# A helical minibinder for prostate and testis expressed protein 1

The target is prostate and testis expressed protein 1 from bears (Ursidae), possibly a single domain of it.

Target sequence: MTDIVQCRMCHIQFPGERCSRGRGICTAAEDEGCMTGRIFKKDGTLWLTFMGCLKNCANVDKIKWSVYWVKFRCCRGYDLCNEIL

Starting binder: KSLKKIRTLKQVTKRLLKVLDIKIKELKQYYKQEIKKVKKKGGKNAKKKIKQLKKDYKKDEGRYKEARKAAKEMLKELNKEEKEEEKKEKHQ

Predicted starting complex, target first:
């Protein structure tokens, strides 16, 4: 019995659009999780979403960079769990 | 912010930069080929179609270049933060 999960992969997605590049599935190893990351503009509007497999994935709340900020969410409970994050 | 968290964010940002660079090149080739097709076919509306394709290209390219600029800025800040955290470990 393997302890693996499949995750949604999308390298770049603009709000309200289909995945611009890299739509697919990646297989998360035992030390990886499914990830959905979001980049927000200074005014709080969503700018970009990206999804994939990430080693030692951990939730990251609102991290500020200059005029942007980013949020990560991680999951591992079932295949493609990161699609709804 | 811990070194683990900073390094995870750097990994993701570097992936995004790679993809953005590739996508920008793909956009250029795509519009170049579409313009070539219109030129080869010709017709009374060829100039108008080419003008619209060039306009569409600039709009699409602009979004990806803005994303790349933002990702570069984010990586630059993460590199600075990583150095600061590594310096703290040396002075323990």
């Amino acid at each position: 019995m393997t302890d693996i999960v499949q995750c949604r992969m999308c390298h770049i997605q603009f709000p309200g659009e289909r995945c611009s590049r890299g739509r697919g599935i990646c297989t998360a190893a035992e030390d990886e999780g499914c990830m959905t990351g979001r980049i927000f503009k200074k005014d709080g509007t969503l700018w970009l979403t990206f999804m994939g497999c990430l080693k030692n994935c951990a939730n990251v709340d609102k991290i500020k960079w200059s005029v942007y900020w980013v949020k990560f969410r991680c999951c591992r409970g079932y295949d493609l769990c990161n699609e709804i994050l | 912010k811990s070194l683990k968290k900073i390094r995870t964010l750097k990994q993701v940002t570097k992936r995004l930069l790679k993809v953005l660079d590739i996508k920008i090149k793909e956009l250029k080739q795509y519009y170049k080929q579409e313009i070539k097709k219109v030129k080869k076919k010709g017709g009374k509306n060829a100039k108008k179609k080419i003008k619209q394709l060039k306009k569409d290209y600039k709009k699409d390219e602009g979004r990806y270049k803005e994303a790349r600029k933002a990702a570069k800025e984010m990586l630059k800040e993460l590199n600075k933060e990583e150095k600061e955290e590594e310096k703290k470990e040396k002075h323990q």

All structures and binding outcomes here are computed predictions, not measurements.

## The second helix and the target's aromatic residues

A67→L with A70→P, both in the binder's second helix: no change in predicted binding. L67 keeps alanine's contact with target W47 and also reaches F14 and L48, while P70 trades target W47 for W65 and stays against Y68. Elsewhere, binder Y64 loses a hydrogen bond to target S20. Gains and losses may cancel, and the starting sequence remains the working design.

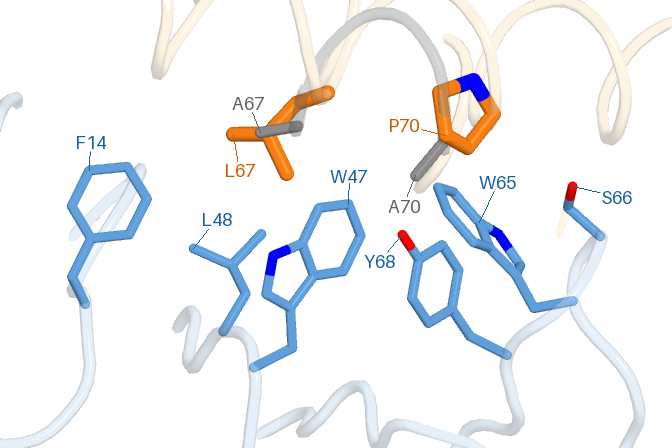
A67→L and A70→P near target F14, W47, L48, W65 and Y68, with old side chains gray, new ones orange and target residues blue. Dashes in these pictures mark polar contacts in a single prediction; the text goes by what most predictions agree on, which may be fewer bonds.

For Q11→M with A70→Y, the predicted call is that binding is sharply down. The candidate has no reliable modelled placement and is dropped. Binder Q11 only grazes target L54, but A70 sits against target W47 and Y68. A site that accepts alanine or compact proline may lack room for tyrosine, although the methionine could also be responsible.

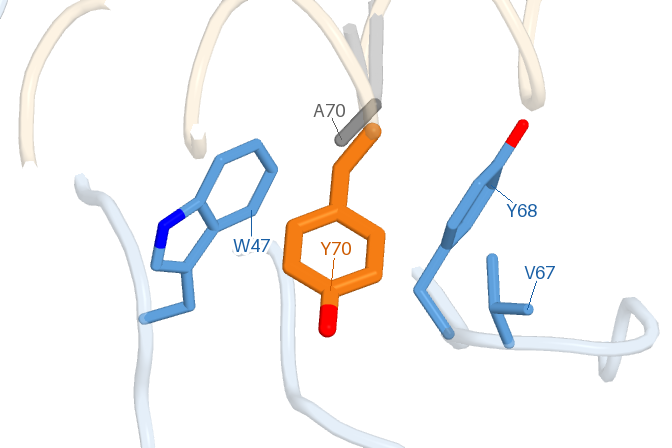
A70→Y beside target W47, V67 and Y68.

## The first helix, from target L54 to H11

With T8→M and D60→N applied, binding is presumably enhanced. In the first helix, T8 touches only target L54, whereas the long, flexible methionine also reaches C57, A58 and F72. Binder residue 60 has no lasting target contact in either form. Fuller coverage of a nonpolar patch is the likelier explanation, though the substitutions are not tested apart. Both enter the working design.

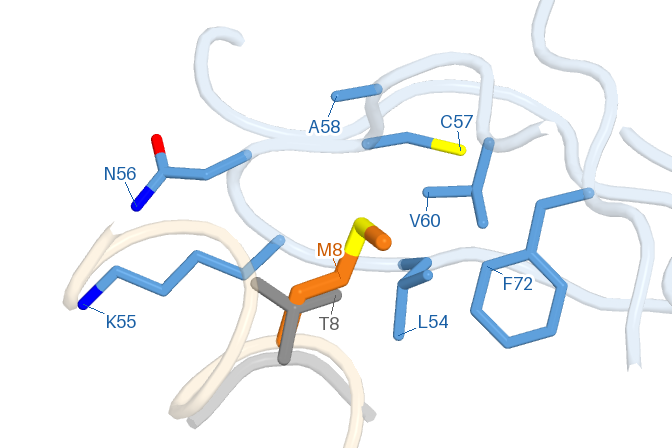
T8→M among target L54, C57, A58 and F72.

Versus the working design, the candidate with V19→T, Y64→S and M74→V is probably the stronger binder. Threonine resembles valine in shape but carries a hydroxyl, and T19 hydrogen-bonds to target H11 while giving up contact with I12. S64 barely reaches target F14, surrendering tyrosine's contacts with I12 and S20. V74 keeps target W65 and S66 but loses K64. The new hydrogen bond may help offset these losses, and all three substitutions are carried forward.

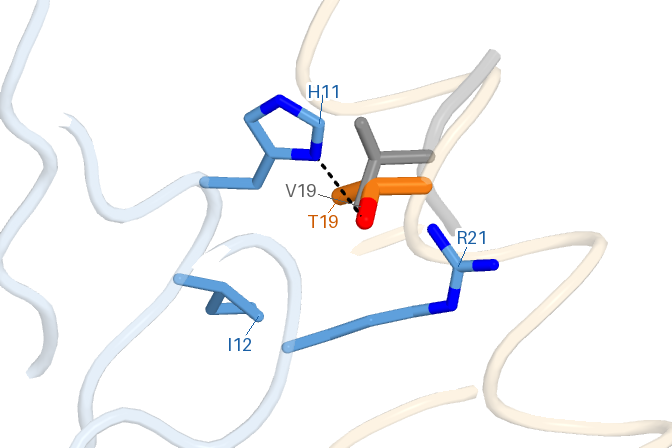
V19→T beside target H11, I12 and R21.

T19→V with V74→M: a worse binder, by prediction. V19 regains target I12 but cannot hydrogen-bond to H11, and M74 touches the same target residues as valine, W65 and S66. Binder Q11 also loses a hydrogen bond to the backbone of target K55. Since S64 stays in place, this reversal suggests that T19, V74 or both contribute to the preceding gain. The working design retains them.

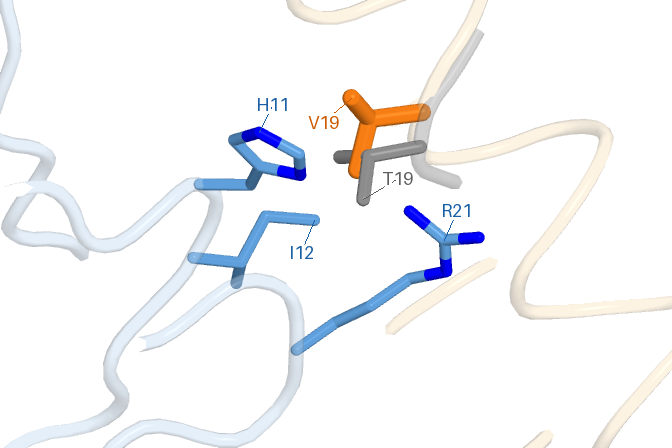
T19→V beside target H11, I12 and R21.

## The hydrophobic center and its polar borders

The call for V12→I, T19→V and R63→A is that predicted binding falls steeply. No dependable complex emerges, so the candidate is set aside. Binder V12 normally nestles against target F50, L54 and F72, where an extra carbon might crowd. The other substitutions remove T19's hydrogen bond to target H11 and R63's salt bridge to target E17. Any of these could matter.

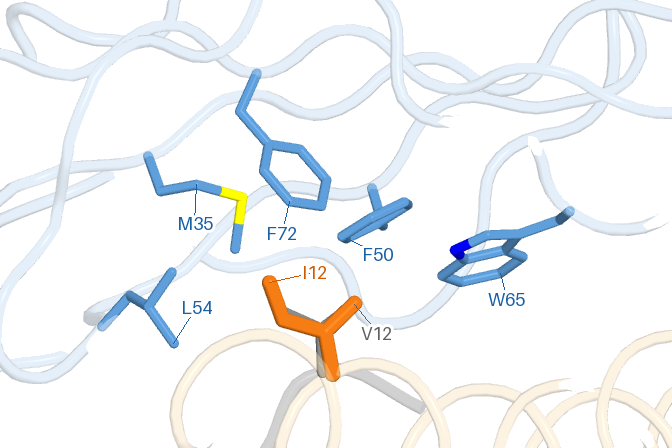
V12→I amid target M35, F50, L54, W65 and F72.

With R15→E and L16→F applied, binding is expected to be greatly reduced. The candidate cannot be placed with confidence and is not kept. Binder R15 hydrogen-bonds to the backbone of target C53, and glutamate cannot replace arginine as a donor. Binder L16 lies against target F50 and W65, where phenylalanine adds bulk. This pairing alone cannot separate the two effects.

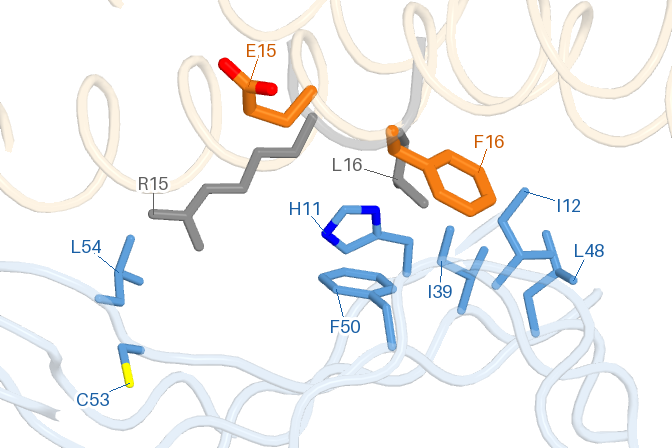
R15→E and L16→F near target I12, I39, L48, F50 and C53.

Against the working design, the V12→I, I22→L and R63→I candidate is probably a far weaker binder. Its position on the target is uncertain, and it is discarded. Leucine changes the branching at binder position 22, which rests on target R21. As before, enlarging V12 coincides with removing R63's charge opposite target E17, so both remain suspects.

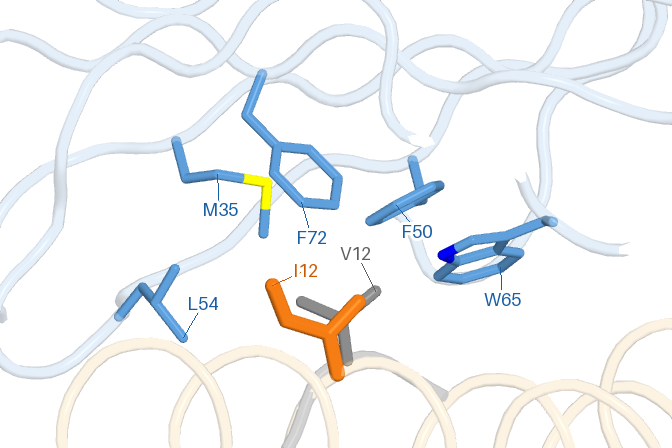
V12→I facing target F50, L54 and F72.

L9→A with I22→R: a much worse predicted binder. No convincing arrangement is found, and neither substitution is kept. Alanine is probably too short to cover target I63 and F72 as binder L9 does. Arginine at binder position 22 would bring a positive charge next to target R21, so lost packing and repulsion are both plausible.

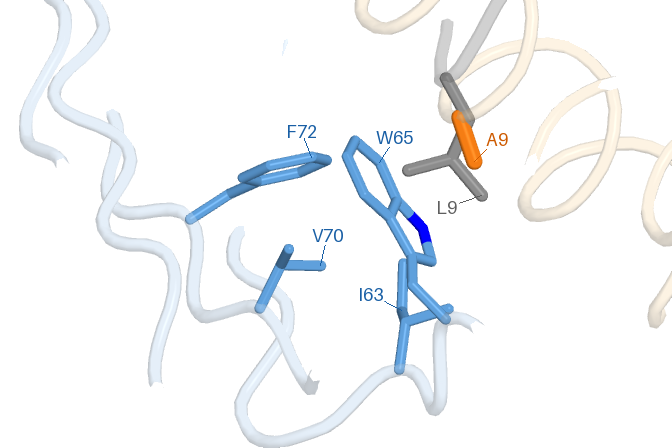
L9→A near target I63, W65, V70 and F72.

For L16→F with A67→V, the computed call is that binding is up. F16 keeps leucine's contacts with target F50 and W65 and extends to I12, I39 and L48. V67 adds target L48 to its contact with W47. Together they appear to fill the hydrophobic center better, although binder V12 loses target L54 and binder A70 loses target Y68. Both join the working design. That F16 fits here points to R15→E as the trouble in their earlier pairing.

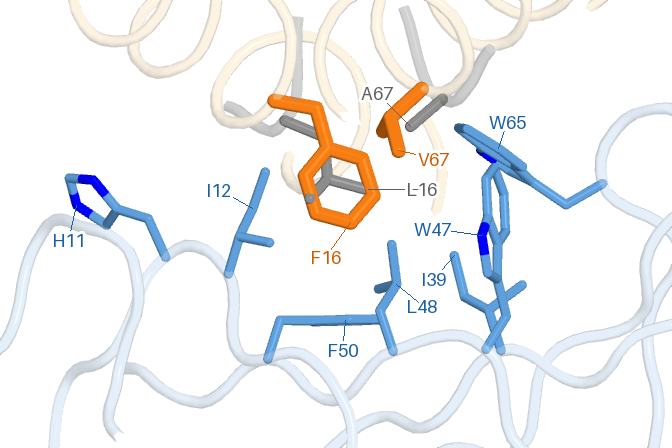
L16→F and A67→V against target I12, I39, W47, L48, F50 and W65.

## The rim around target R21, I63 and S66

With K23→E and V74→E applied, binding is presumably much reduced. The candidate settles into no trustworthy orientation and is dropped. Binder K23 lies along target R21 and hydrogen-bonds to the backbone of S20, a bond glutamate would likely forfeit. At binder position 74, a charge replaces a nonpolar group against target W65 and S66, which may be costly to shield from water.

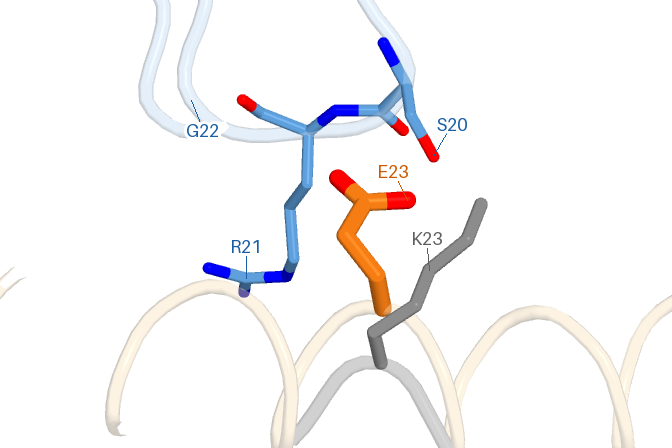
K23→E near target S20, R21 and G22, with the variant laid onto the earlier design's pose.

Versus the working design, the K1→Q and K23→E candidate is probably the weaker binder. Q1 touches target I63 just as lysine does. E23 forms a salt bridge with target R21, but the backbone bond to S20 disappears, as does binder T19's hydrogen bond to R21. The new charge pair may not repay those losses, and the candidate is not adopted. Its milder decline suggests that V74→E drives much of the previous drop.

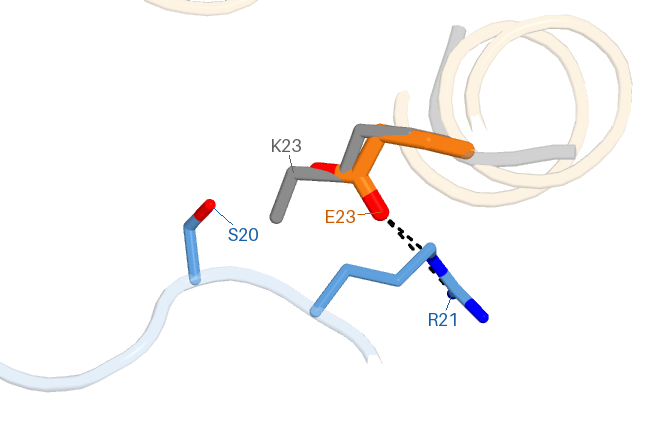
K23→E beside target S20 and R21.

K5→Q with E26→D: a worse binder in the prediction. Q5 keeps target I63 but loses V60. D26 preserves the salt bridge to target R21, yet binder T19 and K23 lose their hydrogen bonds to R21 and the S20 backbone, respectively. The shorter acid may disturb this polar cluster, or lysine's longer reach may be missed. The working design is unchanged.

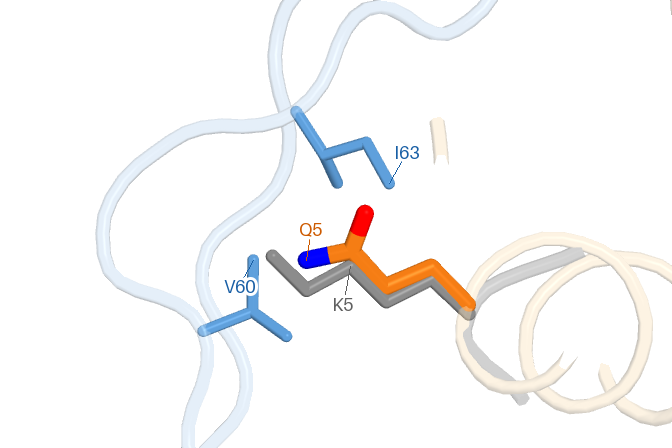
K5→Q near target V60 and I63.

## Contacts across both helices, from target F72 to E17

The call for M8→V with T19→S is that modelled binding is far down. The candidate yields no reliable complex and is rejected. Valine, short and branched like the original threonine, probably cannot span target L54, C57, A58 and F72 as M8 does. Serine keeps a hydroxyl but lacks the methyl group that may help binder T19 pack against target H11 and I12.

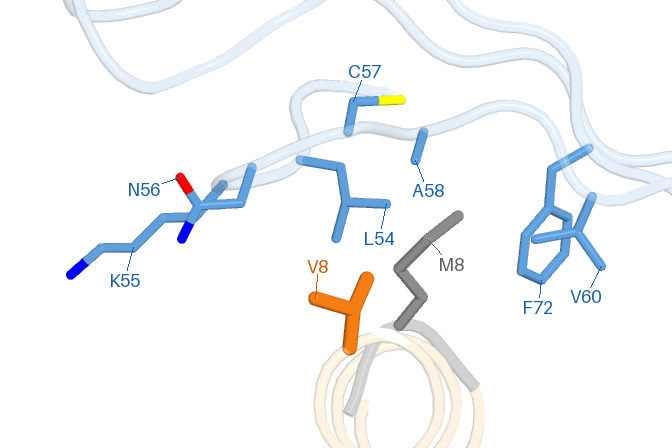
M8→V among target L54, C57, A58 and F72.

With K1→Q, R63→N and K69→R applied, binding is expected to be severely reduced. Placement is again uncertain, and nothing is carried forward. Binder K69 has no persistent target contact, and K1→Q has already appeared in a candidate with a smaller decline. Suspicion therefore falls on N63, which lacks arginine's length for packing on target F14 and its charge for pairing with E17.

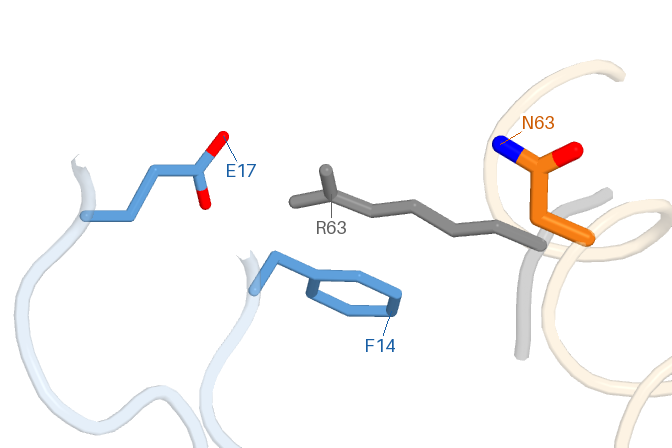
R63→N opposite target F14 and E17.

Compared with the working design, the R15→I and R63→F candidate is probably a much weaker binder. It has no well-defined fit and is set aside. Isoleucine's side chain cannot hydrogen-bond to the backbone of target C53. Phenylalanine might pack on target F14, but offers nothing to E17. Hydrophobic bulk seems a poor exchange for at least one of these arginines.

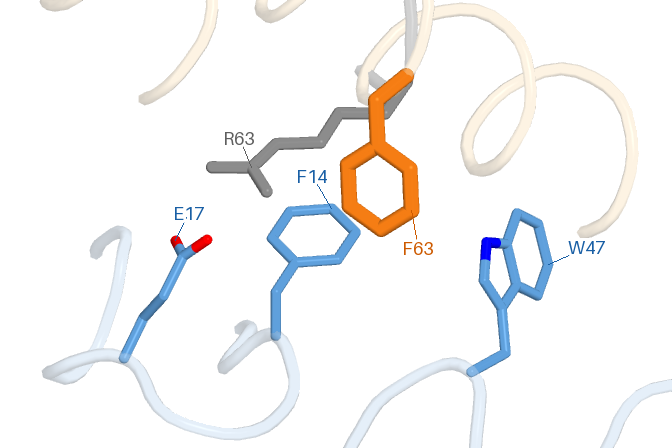
R63→F near target F14, E17 and W47, with the variant laid onto the earlier design's pose.

T19→V, R63→A and V74→M: a far worse predicted binder. No credible placement results, and the working design stands. V19 removes the hydroxyl that now bonds to target H11 and R21, and M74 lengthens the side chain facing target W65 and S66. That pair gives a more moderate decline in an earlier background, so losing R63's contacts with target F14 and E17 plausibly deepens the fall.

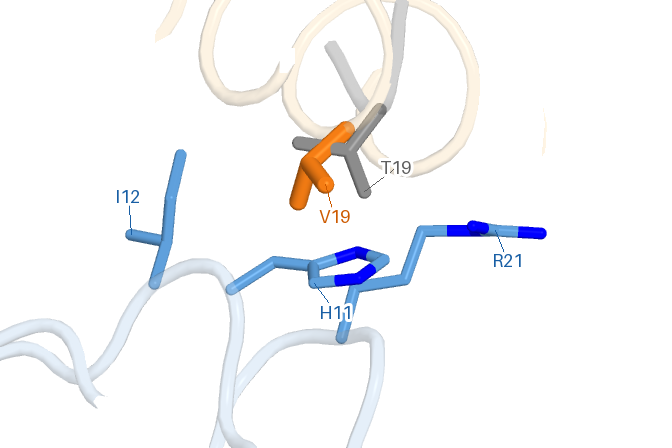
T19→V near target H11, I12 and R21, with the variant laid onto the earlier design's pose.

## What the target asks of a binder

The best design overall carries T8→M, L16→F, V19→T, D60→N, Y64→S, A67→V and M74→V. It is predicted to bind far better than the start, with a confidently modelled interface.

Final binder: KSLKKIRMLKQVTKRFLKTLDIKIKELKQYYKQEIKKVKKKGGKNAKKKIKQLKKDYKKNEGRSKEVRKAAKEVLKELNKEEKEEEKKEKHQ

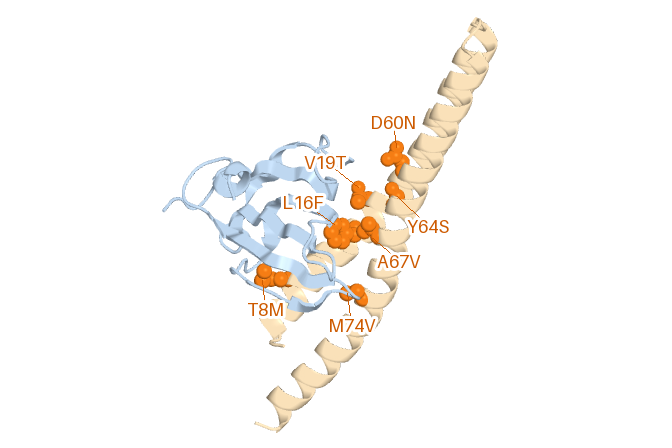
The whole final complex, with the target pale blue, the binder pale orange and side chains that differ from the start as orange spheres.

The predictions favor a closely fitted hydrophobic core. On the binder's first helix, that means a long M8 across target L54 to F72, L9 against I63 and F72, a compact V12 against F50 and F72, and an aromatic F16 among I12, I39, L48, F50 and W65. The second helix contributes modest nonpolar side chains: V67 at target W47 and L48, and A70 and V74 at target W65.

Around this core, the predictions favor precise polar partners. Binder R15 and K23 donate hydrogen bonds to the target backbone at C53 and S20. Binder T19 offers both a hydroxyl and packing surface near target H11, binder E26 pairs with target R21, and binder R63 joins target F14 and E17. Every candidate that replaces R63 is predicted to be far worse, although none changes it alone.

The models argue against shrinking binder positions 8 or 9, enlarging 12, placing tyrosine at 70 or a charge at 74, and trading away the polar contacts, even for a new salt bridge. Because every candidate combines substitutions, these preferences for individual positions remain inferences.